Researcher: Our target is a DUF2917 domain-containing protein from Burkholderiales, possibly just one domain of it.

The target sequence is MKDHSDTHPTVRRMLWLPAGRISRLNGRARLRVTRGLIWLTVDGQLDDHMLSVGERFTLHRGDHAMLQALDATAGLEIVEPAPAGWPRRLLAMLRGVERRLAGATS

The starting minibinder, 67 residues long, is MFEGLSEEERLELLVRLYAQILVNLIEQEEYYRRRGDEDPMWQRAVRRARARFREYVAELARVEAAA

The two are predicted to dock like this:
């Protein structure tokens, strides 16, 4: 039963968002509003969400979200997976950048 | 977060909030568009916020007419 360890790494960070400021957040994450009021929408979903202090939201792999601070500076605690081993992840990002640069010359 | 509000008060707050959301989205969409960032996610977010705003305005109007 060695697979029950909590060794799956996550990164916890704080996001401070001035009133009216919009941030885009992509991929798997768990959010908790620590201050203020946030409007959140996930692309491809019809529902939108008004989140106040203490409320949580879960983003899944492949989600693309917009967050907007309302009235006052908002704070969010964000827990997301740590980046994969950088050699593989770095290669994937470089391949994507190269593809976009080739397309952008048109 | 609407605790202690009447239905009319809740709708008034929602109308105000969605008006703010919509204005901010339109301004941010225009800002990024001028700089070449035309991600369709912006337009979809604006449409969603506008739809919600219209829904709450209509509901508020119905509540006020019934009063």
């Amino acid at each position: 039963m060695k697979d029950h360890s909590d060794t799956h790494p996550t990164v916890r960070r704080m996001l401070w968002l001035p009133a009216g400021r919009i941030s885009r957040l992509n991929g798997r994450a768990r959010l908790r509003v620590t201050r203020g009021l946030i409007w959140l929408t996930v692309d491809g979903q019809l529902d939108d969400h008004m989140l106040s202090v203490g409320e949580r939201f879960t983003l899944h792999r492949g989600d693309h979200a917009m967050l907007q601070a309302l009235d006052a500076t908002a704070g969010l605690e964000i827990v997301e997976p740590a980046p994969a081993g950088w050699p593989r992840r770095l290669l994937a990002m470089l391949r994507g950048v190269e593809r976009r640069l080739a397309g952008a010359t048109s | 977060m609407f605790e202690g509000l009447s239905e009319e008060e809740r709708l008034e707050l929602l109308v105000r909030l969605y008006a703010q959301i919509l204005v901010n989205l339109i301004e941010q969409e225009e800002y990024y568009r001028r700089r070449g960032d035309e991600d369709p996610m912006w337009q979809r977010a604006v449409r969603r916020a506008r739809a919600r705003f219209r829904e709450y305005v209509a509901e508020l109007a119905r509540v006020e007419a019934a009063a």

Where does it sit?

Modeller: Its two helices lie against the target's strands and neighboring loops. The target offers nonpolar side chains such as Ile22, Trp39, Met50, Met66 and Leu70, along with the charged Arg24, Asp43, Asp48 and Asp71. All structures and outcomes here are computed, not measured, and real binding may differ.

Researcher: What does the substitution I21N do, in the first helix?

Modeller: The calculation disfavors it. Ile21 rests against the target's Trp39 and Leu70. Asparagine keeps Trp39 and hydrogen-bonds to Gln68 but loses Leu70, and the new bond apparently cannot repay the lost nonpolar packing.

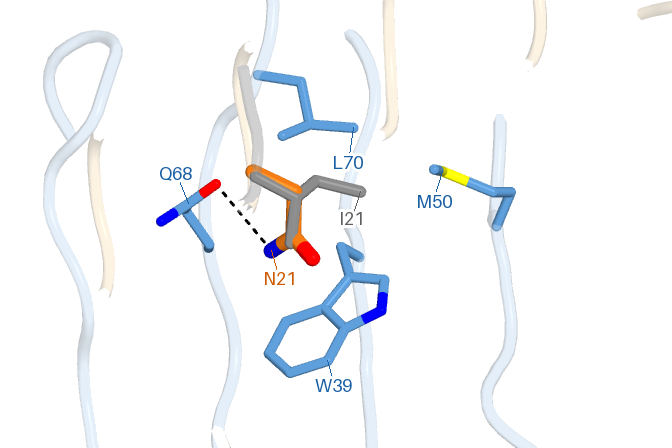
I21N beside the target's Trp39, Met50, Gln68 and Leu70, with the old side chain gray, the new one orange and target residues blue. In every panel, a dashed line is a polar contact in that particular model; the text follows the consensus of the predictions, so the two can differ.

Researcher: And Y18W, D39Y and R48Q together?

Modeller: That mutant is strongly disfavored and cannot be placed reliably. The original residues bond to the target's Asp48, Arg24 and Thr41, respectively, but no single substitution can be blamed.

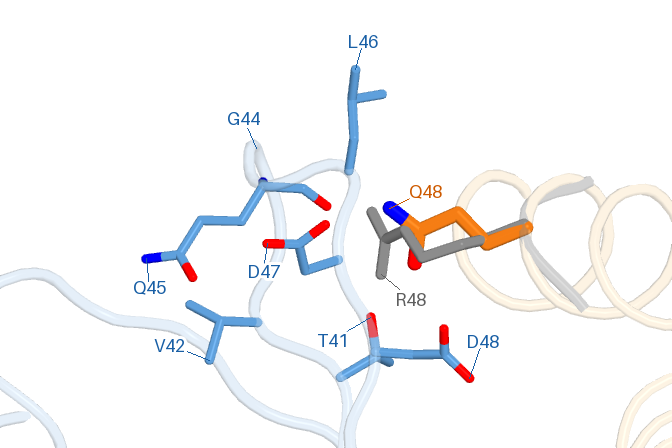
R48Q, laid onto the earlier pose, near the target's Thr41, Gln45 and Asp48.

Researcher: What about R48K, in the second helix?

Modeller: The calculation strongly favors it, making it the incumbent, our best design so far. Like arginine, lysine hydrogen-bonds to the target's Thr41 and Gln45 backbone. It also reaches the Val42 backbone and touches Leu46 and Asp48. Its compact charged tip may suit this oxygen-rich spot in this particular design.

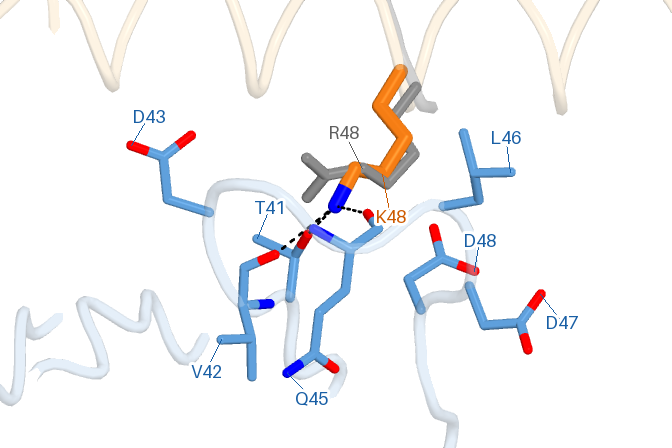
R48K among the target's Thr41, Val42, Gln45, Leu46 and Asp48.

Researcher: How does W42Y compare?

Modeller: It comes out about level, so the incumbent stays. Trp42, in the second helix, covers the target's Ile22, Arg24 and Met66, while tyrosine keeps only Met66. The contacts don't explain why this costs so little.

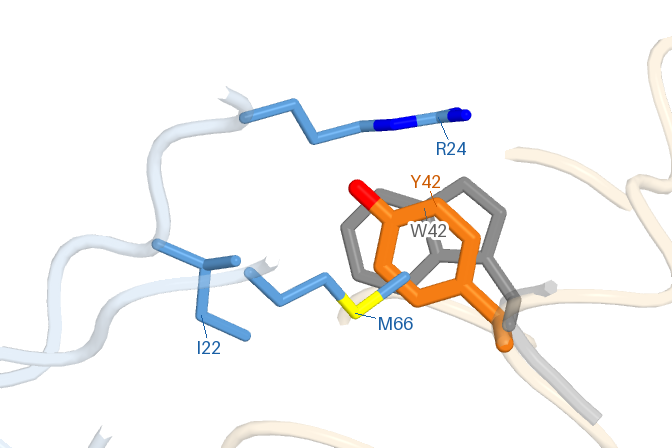
W42Y with the target's Ile22, Arg24 and Met66.

Researcher: And I21L?

Modeller: It is heavily disfavored. Leucine still meets the target's Trp39 and Leu70, but the binder's Gln20 and Gln28 lose hydrogen bonds to the target backbone. Since asparagine also fares poorly, isoleucine's branched shape probably matters for seating the helix.

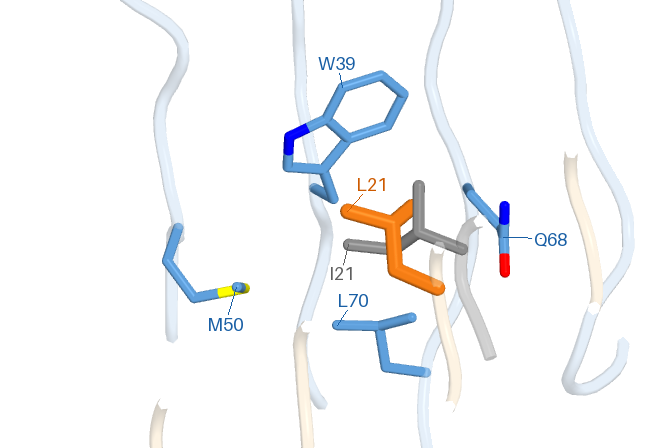
I21L with the target's Trp39, Gln68 and Leu70.

Researcher: What happens with M1P, Q28N and R52H?

Modeller: The calculation favors the trio, and all three carry forward. Pro1 touches the target's Leu37, as methionine does. Asn28, in the first helix, keeps a hydrogen bond to the target's Gly20 backbone but drops that to Ile22. In the second helix, His52 trades arginine's salt bridge with the target's Asp48 for a bond to the Leu46 backbone. The credit cannot be divided.

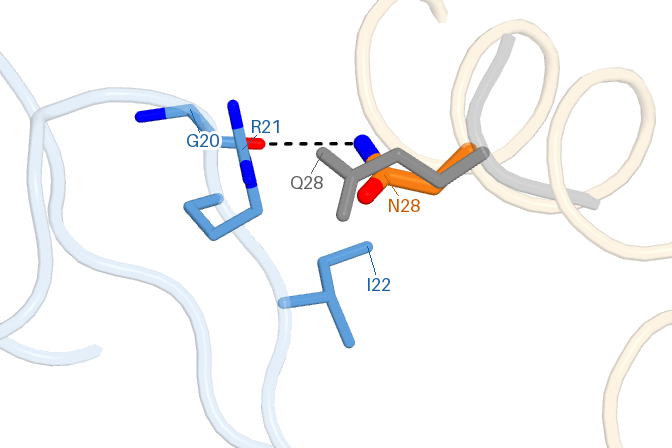
Q28N beside the target's Gly20, Arg21 and Ile22.

Researcher: What does Y18V do?

Modeller: This one is strongly disfavored. From the first helix, Tyr18 hydrogen-bonds to the target's Asp48 and leans against Met50. Valine touches only Trp39, presumably lacking both the reach and the hydroxyl needed.

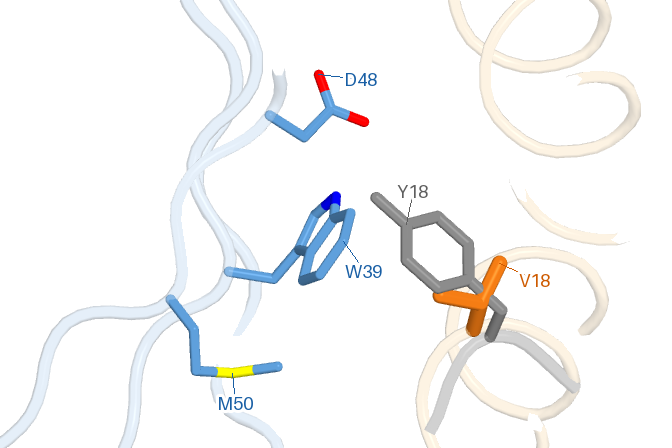
Y18V with the target's Trp39, Asp48 and Met50.

Researcher: And L17I, N24L and R44M combined?

Modeller: The calculation disfavors them sharply and finds no dependable placement. In the incumbent, Leu17 touches the target's Met50, Asn24 bonds to its Gln68, and Arg44 pairs with its Asp43. Which change matters is unresolved.

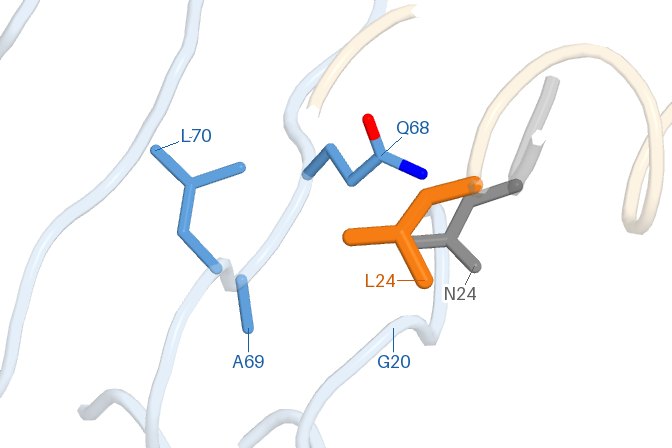
N24L near the target's Gly20, Gln68 and Leu70.

Researcher: How about Q20L, K48I and H52V?

Modeller: They too are strongly disfavored, with the binding arrangement left uncertain. Nonpolar side chains cannot reproduce Gln20's hydrogen bonds to the target's Asp71, or those of Lys48 and His52 around its Thr41 to Leu46 stretch. That combined loss is a plausible cause.

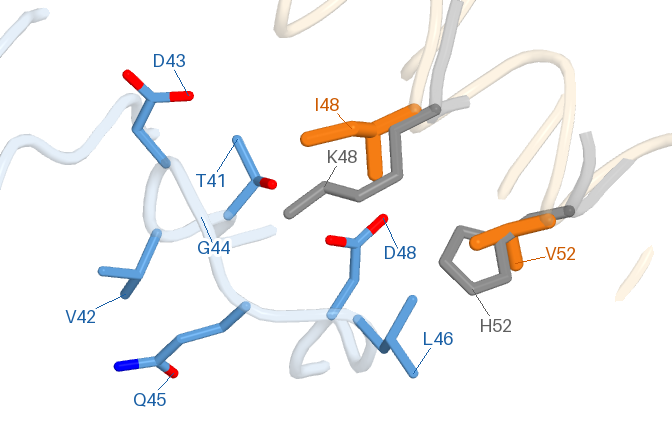
K48I and H52V, laid onto the earlier pose, near the target's Thr41, Leu46 and Asp48.

Researcher: What about L25I, in the first helix?

Modeller: The calculation has no real preference, so leucine stays. Both side chains nestle against the target's Ile22 and Trp39, suggesting some freedom of shape here.

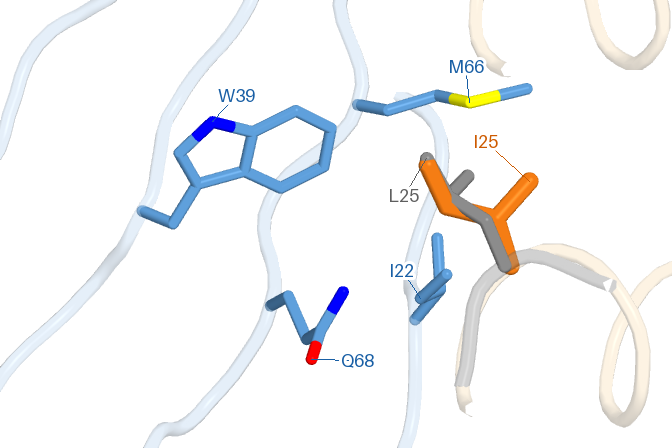
L25I with the target's Ile22 and Trp39.

Researcher: And L25Q?

Modeller: Glutamine is strongly disfavored. It keeps the target's Trp39 and bonds to Gln68 but leaves Ile22, while the binder's Asn24 loses its own bond to Gln68. With isoleucine tolerated, the likely requirement is a nonpolar side chain.

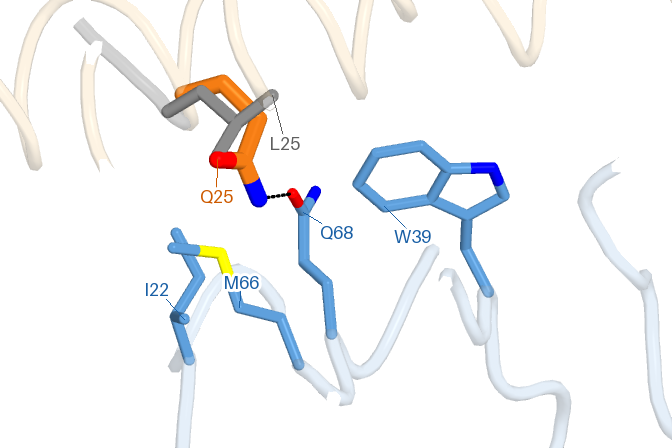
L25Q with the target's Ile22, Trp39 and Gln68.

Researcher: What does N24G do, one position earlier?

Modeller: It is favored by the calculation and joins the incumbent. Asn24 touches the target's Gly20 and hydrogen-bonds to Gln68, whereas glycine only grazes them. The binder's Asn28 regains its bond to the Ile22 backbone, but that also happens with L25I, to no benefit. Perhaps removing the side chain lets the helix settle better.

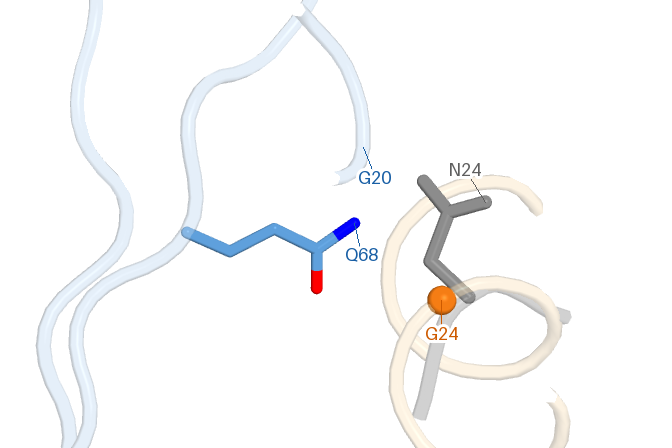
N24G beside the target's Gly20 and Gln68.

Researcher: And D39E, in the loop between the helices?

Modeller: The calculation disfavors it. The binder's Asp39 forms a salt bridge with the target's Arg24. Glutamate makes no lasting contact, and the binder's Asp37 loses its bridge to Arg24 too. The charge is unchanged, so the extra length probably misplaces it.

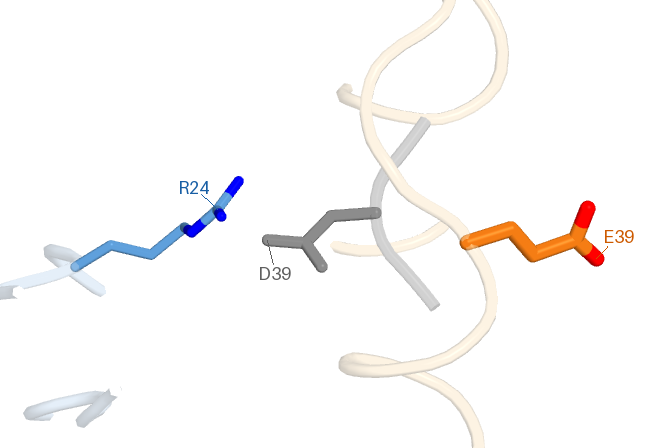
D39E with the target's Arg24.

Researcher: How does Y18E fare?

Modeller: It is disfavored by a wide margin. Tyrosine's hydrogen bond and Met50 contact give way to a negative charge beside the target's Asp48, where repulsion is likely.

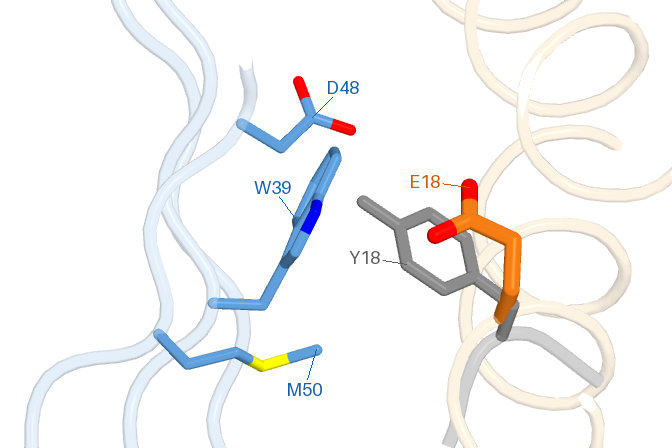
Y18E with the target's Trp39, Asp48 and Met50.

Researcher: What about F2L, Y18G and L25M?

Modeller: The mutant is strongly disfavored, and no trustworthy complex emerges. The incumbent's Phe2 and Tyr18 both touch the target's Met50, and Leu25 meets its Ile22 and Trp39. Earlier results make losing Tyr18 a suspect, though it isn't isolated here.

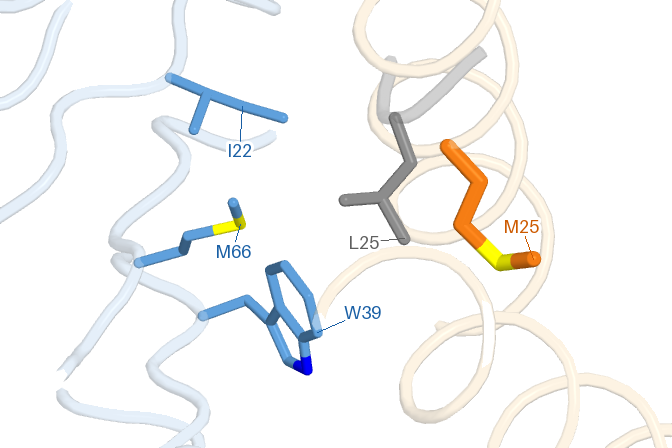
L25M, laid onto the earlier pose, with the target's Ile22, Trp39 and Met66.

Researcher: And R16M, Q20D and R44Q?

Modeller: The calculation weighs heavily against them. Arg16 and Gln20, in the first helix, both engage the target's Asp71; methionine and aspartate do not. Gln44 only brushes the target's Asp43, where arginine forms a salt bridge. The binder becomes more negative against an acidic surface, which may explain the combined result.

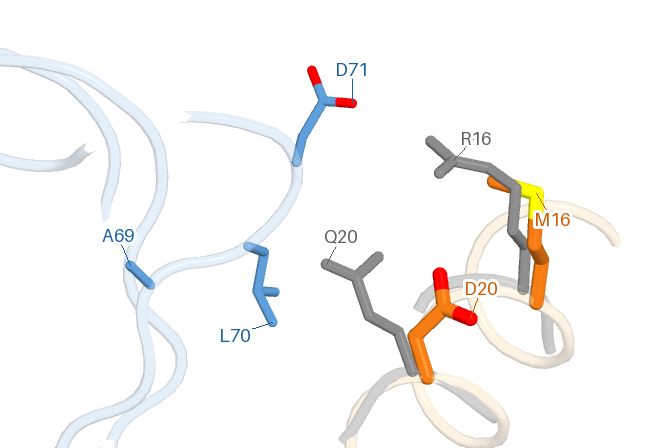
Q20D and R16M near the target's Ala69, Leu70 and Asp71.

Researcher: What does R44H do, in the second helix?

Modeller: It is neither favored nor disfavored, and arginine stays. Histidine replaces the salt bridge to the target's Asp43 with a hydrogen bond and close contact, so a polar partner may be enough.

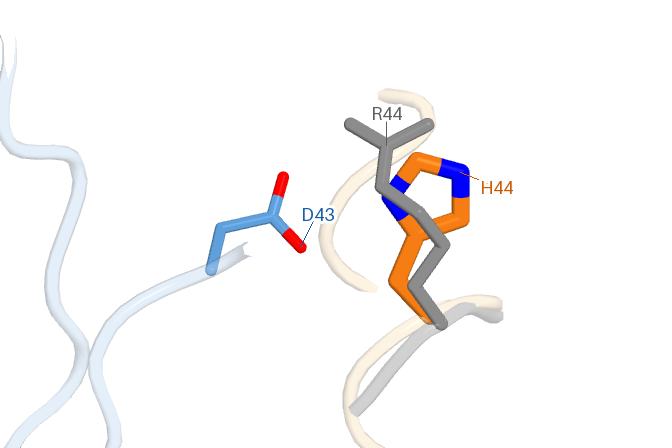
R44H with the target's Asp43.

Researcher: How about Y18F, M41R and K48N?

Modeller: That combination is strongly disfavored and has no reliable modelled position. Phenylalanine lacks the hydroxyl that bonds to the target's Asp48, and asparagine lacks lysine's charge and reach. Arginine puts a charge where Met41 fits against the target's Asp43, His64, Ala65 and Met66. Any of these could contribute.

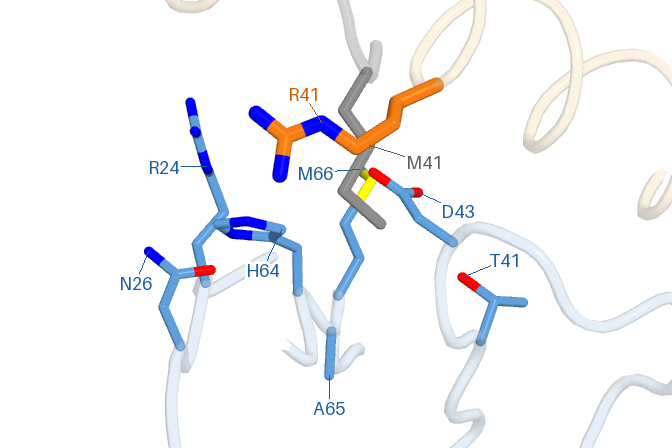
M41R among the target's Arg24, Asp43, His64, Ala65 and Met66.

Researcher: And K48R?

Modeller: The calculation rates it about equal, so lysine stays. Arginine keeps the bonds to the target's Thr41 and Gln45, loses Val42 and Leu46, and shifts the salt bridge from Asp48 to Asp43. Lysine's earlier advantage therefore seems to depend on the rest of the binder.

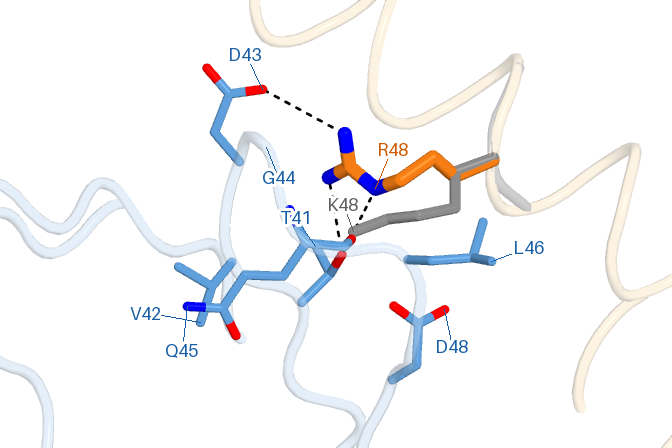
K48R among the target's Thr41, Asp43, Gln45 and Asp48.

Researcher: Which design is best overall?

Modeller: The one carrying M1P, N24G, Q28N, R48K and R52H. It is strongly favored over the start, and its interface is predicted with confidence.

Its sequence is PFEGLSEEERLELLVRLYAQILVGLIENEEYYRRRGDEDPMWQRAVRKARAHFREYVAELARVEAAA

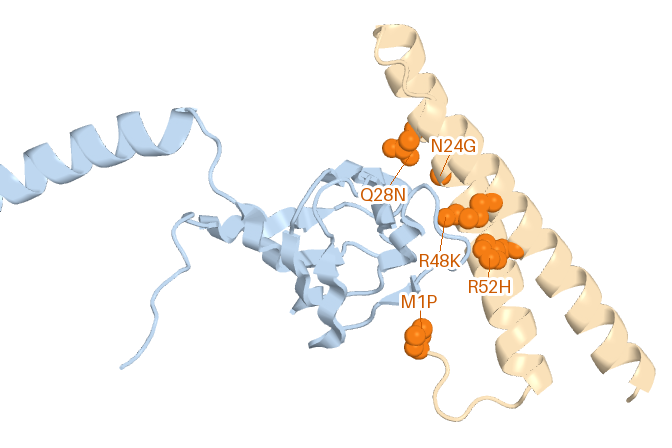
The whole final complex, with the target pale blue, the binder pale orange and side chains that differ from the start as orange spheres.

Researcher: So what does this target want from a binder?

Modeller: The predictions favor a nonpolar center, with binder Ile21 against the target's Trp39 and Leu70, and leucine or isoleucine at 25 against its Ile22 and Trp39. Tyr18 supplies a ring for the target's Met50 and a hydroxyl for its Asp48. Glycine is preferred to asparagine at binder position 24.

Around that center, they favor short, acidic Asp39 facing the target's Arg24, lysine or arginine at 48 near its Thr41, and arginine or histidine at 44 facing its Asp43. Binder position 42 accepts tryptophan or tyrosine. Arg16, Gln20 and Met41 also carry contacts, though their individual worth is untested.

The predictions argue against polar replacements at binder positions 21 and 25, leucine at 21, a small or acidic residue at 18, a longer acid at 39, and removing several partners of the target's aspartates at once.